# Side-chain chemistry at a nanobody interface with a Companilactobacillus VOC domain protein

The target, a VOC domain-containing protein from Companilactobacillus: MIKKFELMLYVNDVEKVSKFWQDALNAKELAKSPPPDGSSTVKHSVLDQVNINLFNIDFIKKYSPMVSLEFPSIMLMADDLENLHEQISKYSSEVSDISEQSGMTTFNFADPENNHIAIGKI

The starting nanobody: QVQLVESGGGLVQAGGSLRLSCAASGFTVSALEMAWYRQAPGKEREWVAAIKAGSGETKYADSVKGRFTISRDNAKNTVYLQMNSLKPEDTAVYYCYVFGSDVYWGQGTQVTVSA

Modelled complex:
Amino acid sequence: MIKKFELMLYVNDVEKVSKFWQDALNAKELAKSPPPDGSSTVKHSVLDQVNINLFNIDFIKKYSPMVSLEFPSIMLMADDLENLHEQISKYSSEVSDISEQSGMTTFNFADPENNHIAIGKI
Amino acid sequence: QVQLVESGGGLVQAGGSLRLSCAASGFTVSALEMAWYRQAPGKEREWVAAIKAGSGETKYADSVKGRFTISRDNAKNTVYLQMNSLKPEDTAVYYCYVFGSDVYWGQGTQVTVSA
């Protein structure tokens, strides 16, 4: 029985992206773990039993050469999509309009490093 | 808690062999990517070898290819680095590394290769 999900994301500026997840998406910081070489990692809770863990991309490129570094396609499903659109618009430099297409209500936005994430209405 | 404990280092003559061990706790060694790194005095830590989670596919730095072998023993929850045909330039502190929900390093074991 699976009990927890963790997604590892690789970014250039861990502190900046971490603050964005906390401010724009209400993620909660769980831990910071500085590896011996001084790079930083930050773990976040985004909902119960679902974590987003941010790693410095240059560190992972250097020390975990078998890991894929591409930013994944992420869809977050929300029941208060319109409120979340307003909140994210305070922090993101690029937020699409809310679109309805084939019965699906969605928008996308950019994080501080221009990685795009989608929100869908449930 | 993830913990990595390296052992098996020591002084060896050029051309000799050593086997390093990394005893792991807090996770199963086949479940995560594991690697060996080394750091010579005054130099940056450099990658030596890695073993992939699950499949056990291995990769090696060019400087050690054909001389070093990374392996794991799931029953002992341990990763090994077999080092053959050792050269003075292999002298370094050797570190075990694991990447999972975070990055973890062992404390290191010294390998010294004398001419």

The site on the target comprised strand residues (E6, M8, Y10, A31, K32, S33, T41, K43, N53 and F55), helical residues (F59, I60, K62 and Y63) and a loop (S64, P65, M66 and V67). Numbering is sequential along each chain and follows no antibody scheme. All structures and changes in binding were computed, not measured in the laboratory. Each step made replacements in the working design, the best binder so far, and was compared with it.

## The starting contacts of CDR1 and CDR3

The first step was E33S+I51T+Y97S+F99Y. Binder E33 lay against target M66, which I51 grazed; Y97 packed on target Y63 and hydrogen-bonded to S64; and F99 rested among target Y10, F55, I60 and V67. The predicted interface was plausibly less stable. No reliable pose emerged, although shrinking Y97 would be expected to remove aromatic packing.

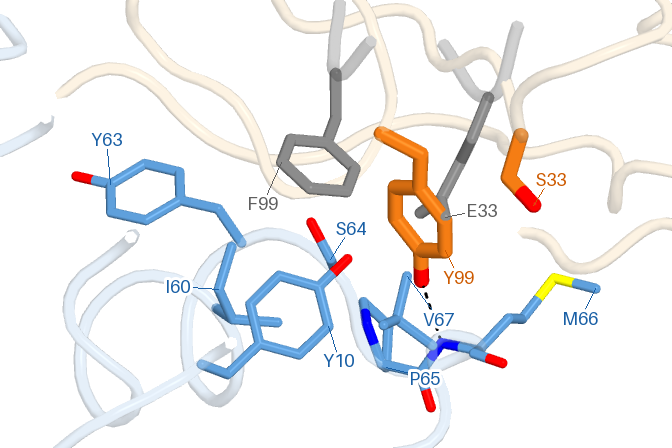
F99Y and E33S near target Y10, I60 and M66, with old side chains gray, new ones orange and target residues blue. These views use one predicted model apiece and draw its polar contacts as dashes; the discussion ignores those that don't recur across predictions.

E33W+F99Y+S101G+V103Q revisited the M66 contact and the hydrophobic cluster, and also altered binder S101, hydrogen-bonded to target K43, and V103, packed on target F59. The outcome was a predicted loss of binding. The binder could not be placed with confidence, but glycine necessarily lacked the serine's hydroxyl.

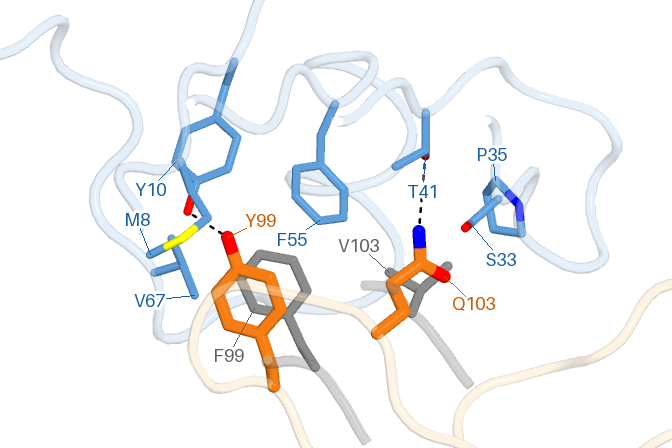
F99Y and V103Q with target Y10, T41, F55 and V67.

E33Q+S101T+Y104I changed the binder's partners of target M66 and K43, along with a tyrosine that had no lasting contact. The modelled association seemed to deteriorate. Although the first two replacements were conservative, the pose was uncertain and offered no explanation.

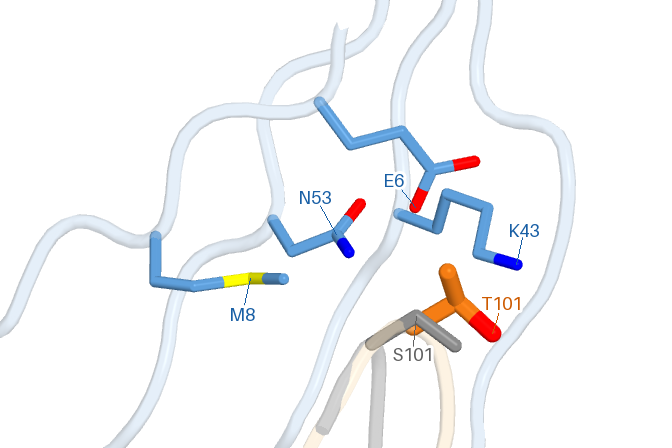
S101T with target E6, M8, K43 and N53.

Y97L+F99Y+S101Y+D102L altered the CDR3 contacts with target Y63, S64, the hydrophobic cluster and K43, including binder D102, which hydrogen-bonded to target S33 and leaned on K43. The predicted interaction weakened, with no dependable geometry. F99Y had now accompanied three losses, but never alone, so its share was unknown.

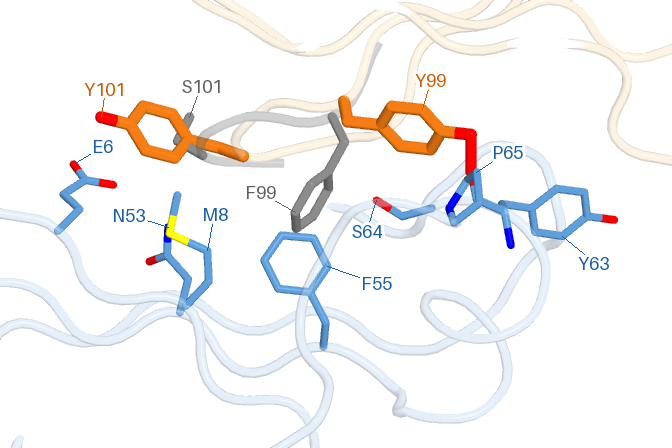
F99Y and S101Y with target E6, N53, F55 and Y63.

E33P+Y97F+S101L+V103I replaced the residues touching target M66, Y63 and S64, K43, and F59, respectively. The binder was predicted to underperform the working design, which therefore remained the starting sequence. No trustworthy pose was found; the hydroxyls removed at binder positions 97 and 101 may have mattered.

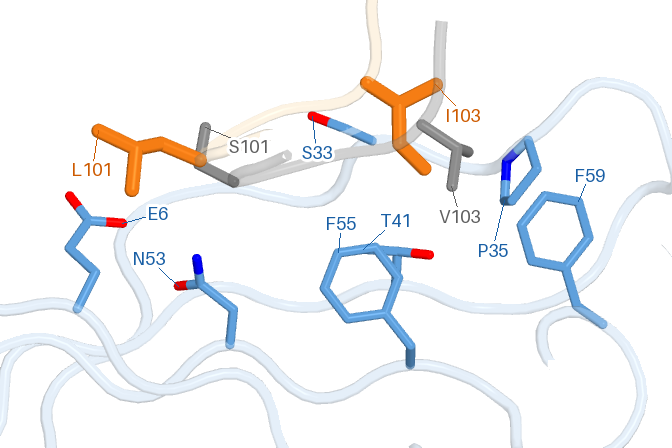
S101L and V103I with target E6, T41, N53 and F59.

## CDR3 against the strands

In V29T+F99Q+D102F, binder V29 had no persistent contact, F99 occupied the hydrophobic cluster, and D102 engaged target S33 and K43. The modelled interface was plausibly more stable, and this became the working design. Q99 hydrogen-bonded to target Y10 and S64 while still packing on F55 and I60. F102 spread across target A31, S33, T41 and K43, and T29 remained uninvolved.

Elsewhere, binder E33 gained a hydrogen bond to the backbone of target M66, and binder E57 packed on that methionine. Binder E44 lost its salt bridge to target K62, and binder S101 its bond to K43. The amide probably satisfied polar groups within the cluster, while the ring covered more strand surface than aspartate, but their contributions were not separated.

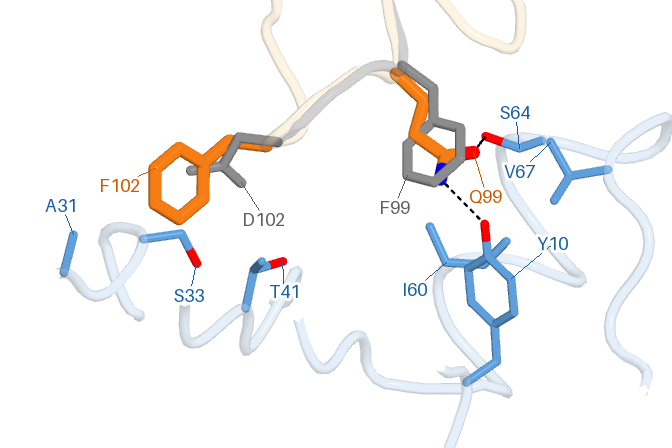
F99Q and D102F with target Y10, A31, S33, T41 and S64.

L32R+T58S+G100D+S101G followed. Binder L32 packed on target M8, T58 grazed M66, and G100 lightly touched M8 and F55. S101 now hydrogen-bonded to target E6 and, through its backbone, to N53. The outcome was a large predicted loss of binding. With no credible pose, one could only suspect that charges were unwelcome beside M8 and F55, or that the serine hydroxyl was missed.

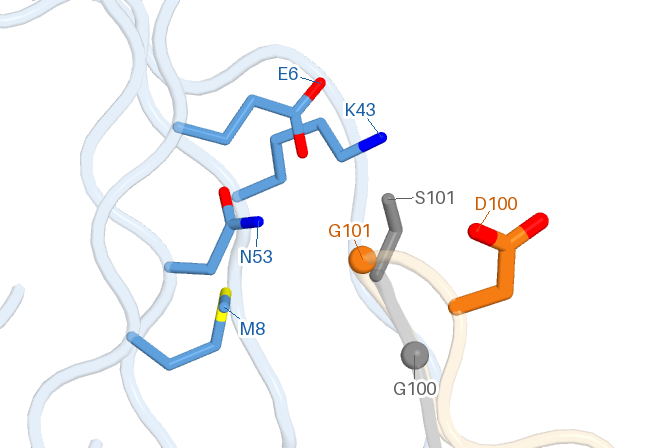
S101G and G100D with target E6, M8, K43 and N53.

## The S64–V67 loop and its surroundings

L32I+E33F replaced the leucine on target M8 and a glutamate that packed on target S64, M66 and V67 and hydrogen-bonded to the backbones of M66 and V67. The predicted association seemed to improve, and both replacements were carried forward. F33 lay along the loop from S64 to V67, now including P65, which binder W47 ceased to touch. I32 only brushed target M8 and Y10. A flat ring probably suited this largely nonpolar loop well enough to outweigh the lost hydrogen bonds.

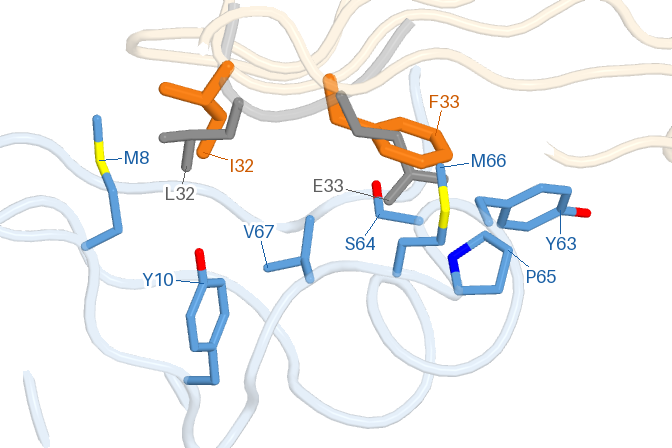
E33F and L32I with target M8, Y10 and S64 through V67.

F33E+Q99L exchanged that ring and the glutamine bonded to target Y10 and S64. The computed interaction weakened sharply. E33 bonded to the M66 backbone but packed only on S64 and M66, while L99 packed on target F55 and I60 without hydrogen bonds. The returning contacts of binder E44 with K62 and W47 with P65 apparently could not offset the lost ring and amide.

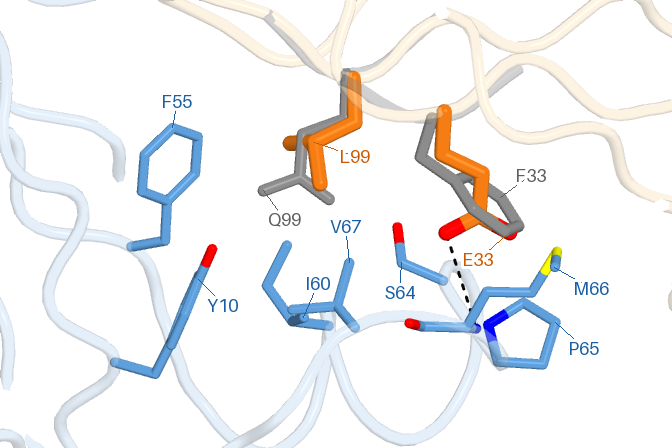
F33E and Q99L with target Y10, F55, S64 and M66.

F33Y+Y97W enlarged the ring on the target loop and the tyrosine that packed on target F59 and Y63 and bonded to S64. The binder was predicted to fall far below the working design. Its placement was unresolved, though either position may have lacked room for a larger aromatic residue.

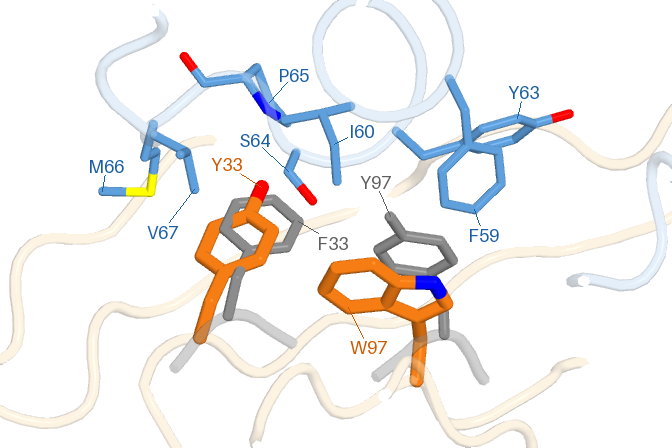
F33Y and Y97W with target F59, Y63, S64 and P65.

F33L+A50F+Q99S+S101L altered the loop-covering ring, an alanine grazing target M66, and the residues bonded to target Y10 and S64 and to E6 and N53. The predicted interface was plausibly much less stable, and no firm pose resulted. Serine may have been too short to stand in for Q99, and leucine offered target E6 no side-chain donor.

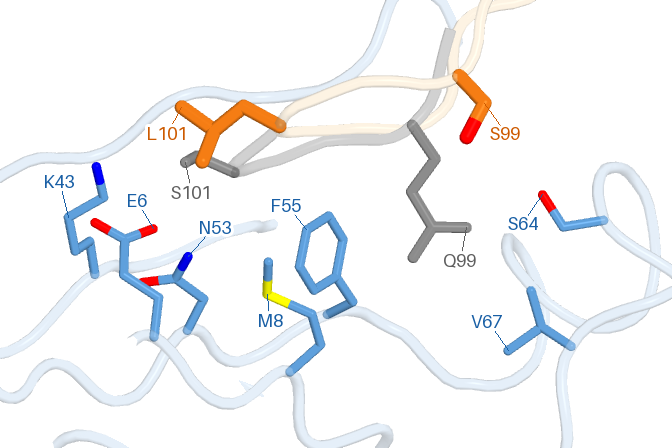
S101L and Q99S with target E6, N53, F55 and S64.

Y97G+S101E replaced the tyrosine on target F59, Y63 and S64 and the serine bonded to E6 and N53. The outcome was a large loss of modelled binding. G97 made no stable contact, and E101 kept only the backbone bond to N53. Binder F33 left target P65 and Q99 left F55, while framework residues E44, R45 and W47 gained contacts with target K62, Y63 and P65. Removing the ring probably left a gap, and glutamate may have been repelled by target E6.

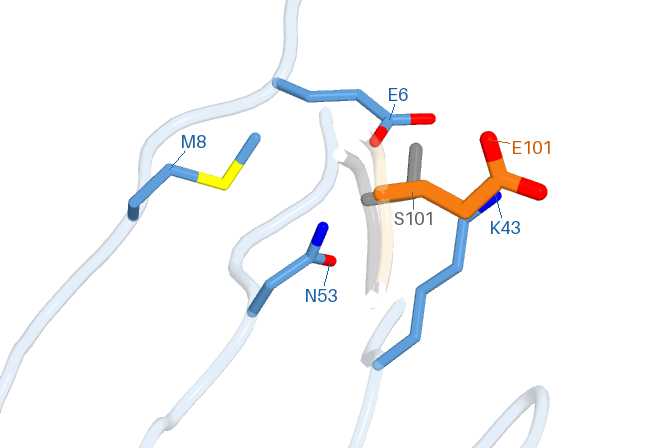
S101E with target E6, M8, K43 and N53.

F33E+K52N+Q99F+F102D restored three starting residues, at the target loop, the Y10 and S64 bonds and the A31–K43 strand surface, and shortened a lysine packed on target M66. The computed association seemed to deteriorate. E33, F99 and D102 largely resumed their earlier contacts, and N52 scarcely reached M66. The reduced coverage of loop and strands and the missing amide bonds could all have contributed.

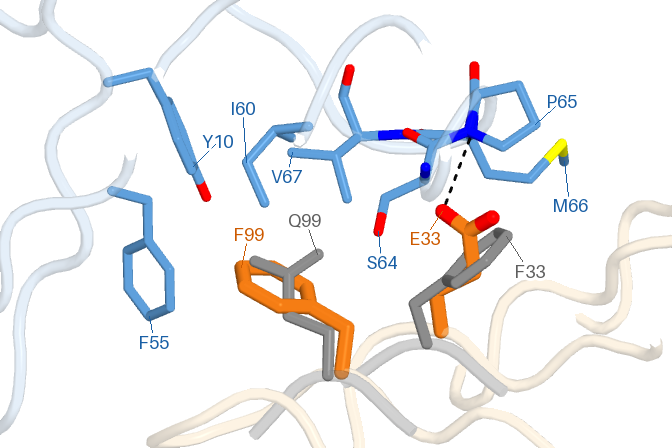
Q99F and F33E with target Y10, F55, I60 and M66.

I32M+F33E changed a residue brushing target M8 and Y10 together with the ring on the loop. The predicted interaction weakened. M32 only grazed M8, while E33 recovered its backbone bonds to target M66 and V67 but did not cover P65. Binder Y37, W47 and A50 gained contacts with target K62, P65 and M66. Since position 32 touched little either way, this was the clearest, though still indirect, support for phenylalanine over glutamate.

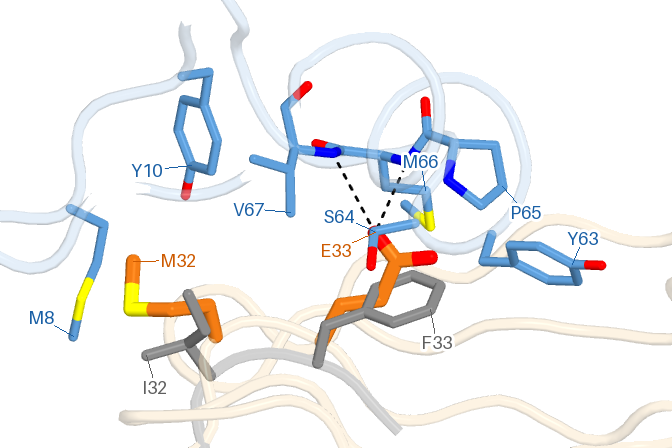
F33E and I32M with target M8, Y10, P65 and M66.

## CDR2 and the margins of the site

A53S+G54A+G56S involved CDR2 residues with no sustained target contact. The binder was predicted to underperform the working design. The new side chains made no steady contact either, so the contacts did not explain the result.

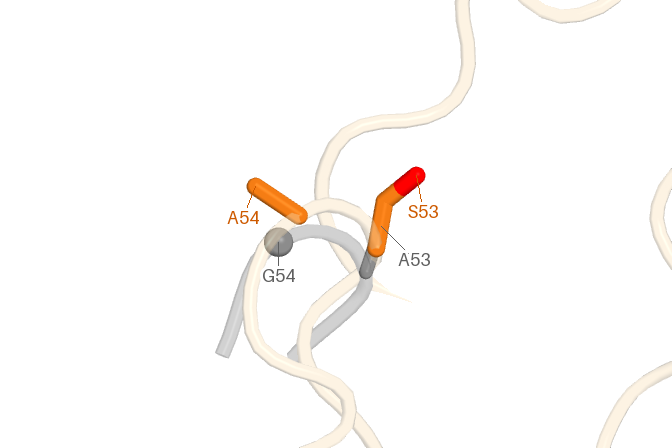
A53S and G54A, with no target residue near enough to be drawn.

K52L+G54A+G56S+E57Q repeated the two glycine replacements and changed binder K52 and E57, both packed on target M66. The modelled interface was plausibly more stable, and all four entered the working design. L52 packed on target M66 and V67, Q57 stayed on M66, and binder F33 lost its M66 contact. A54 and S56 remained clear of the target and had also accompanied the preceding loss, so uncharged side chains beside the nonpolar loop seemed the likelier cause.

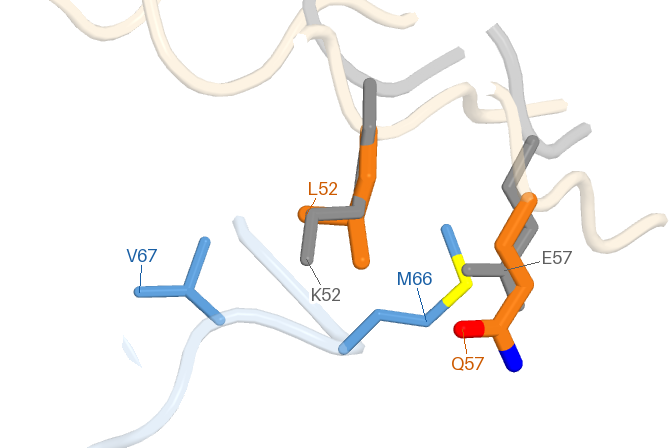
K52L and E57Q with target M66 and V67.

In S30W+F33L+F102T+V103H, binder S30 had no regular contact, F33 covered target S64, P65 and V67, F102 spanned target A31, K32, S33, T41 and K43, and V103 packed on target F55 and F59. The outcome was a large predicted loss of binding. W30 stayed uninvolved, and L33 and H103 kept their predecessors' partners, but T102 made only a hydrogen bond to target S33. Binder L52 also lost V67 and S101 lost E6, despite added packing by I32, W47 and A50. The uncovered strand surface was a plausible cause.

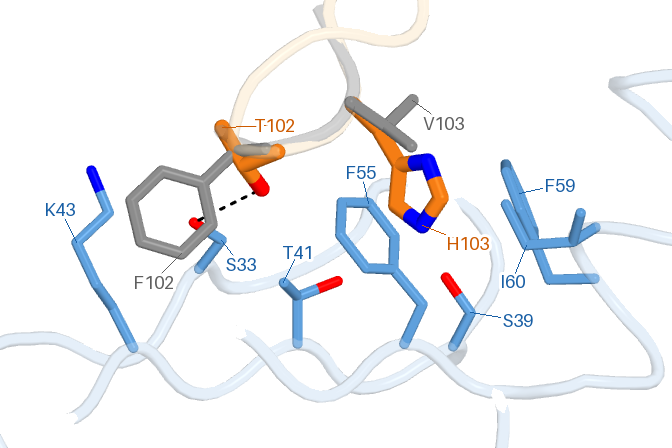
F102T and V103H with target S33, T41, K43, F55 and F59.

## The assembled interface

The best design carried V29T+L32I+E33F+K52L+G54A+G56S+E57Q+F99Q+D102F. It was predicted to bind far better than the starting nanobody, although its modelled interface was only moderately certain.

Its sequence: QVQLVESGGGLVQAGGSLRLSCAASGFTTSAIFMAWYRQAPGKEREWVAAILAASSQTKYADSVKGRFTISRDNAKNTVYLQMNSLKPEDTAVYYCYVQGSFVYWGQGTQVTVSA

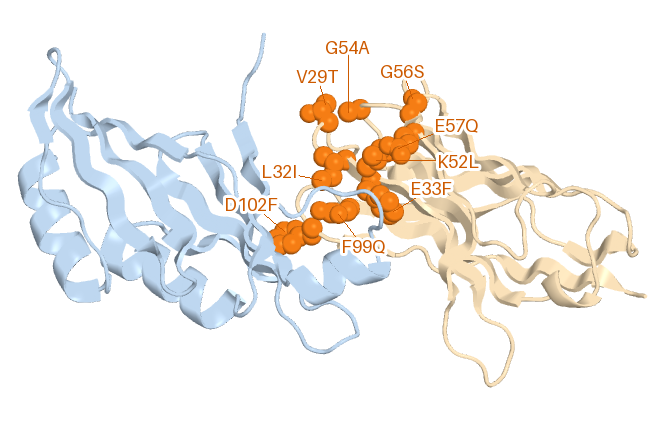
The whole final complex, with the target pale blue, the binder pale orange and side chains differing from the start as orange spheres.

The predictions favored mostly uncharged cover for the target loop: binder F33 over S64, P65 and V67, L52 on M66 and V67, and Q57 beside K59 on M66. Against the target helix they favored keeping binder Y97, which combined ring packing with a bond to S64, while the untested Y37 and W105 also met Y63. Toward the strands they favored an amide at binder position 99 to reach target Y10 and S64, a small hydroxyl at 101 for target E6, a broad ring at 102 over target A31, K32, S33, T41 and K43, and valine at 103 on target F55 and F59.

Because replacements always came in groups, these preferences remain inferences. The predictions argued against replacing Y97 or S101, against exchanging Q99 for hydrophobic or shorter residues, against giving up F33 or F102, and against adding charge near target M8 and F55. They gave no reason to pursue the salt bridge to target K62 or the W47 contact with P65, both of which returned only in designs predicted to bind less well.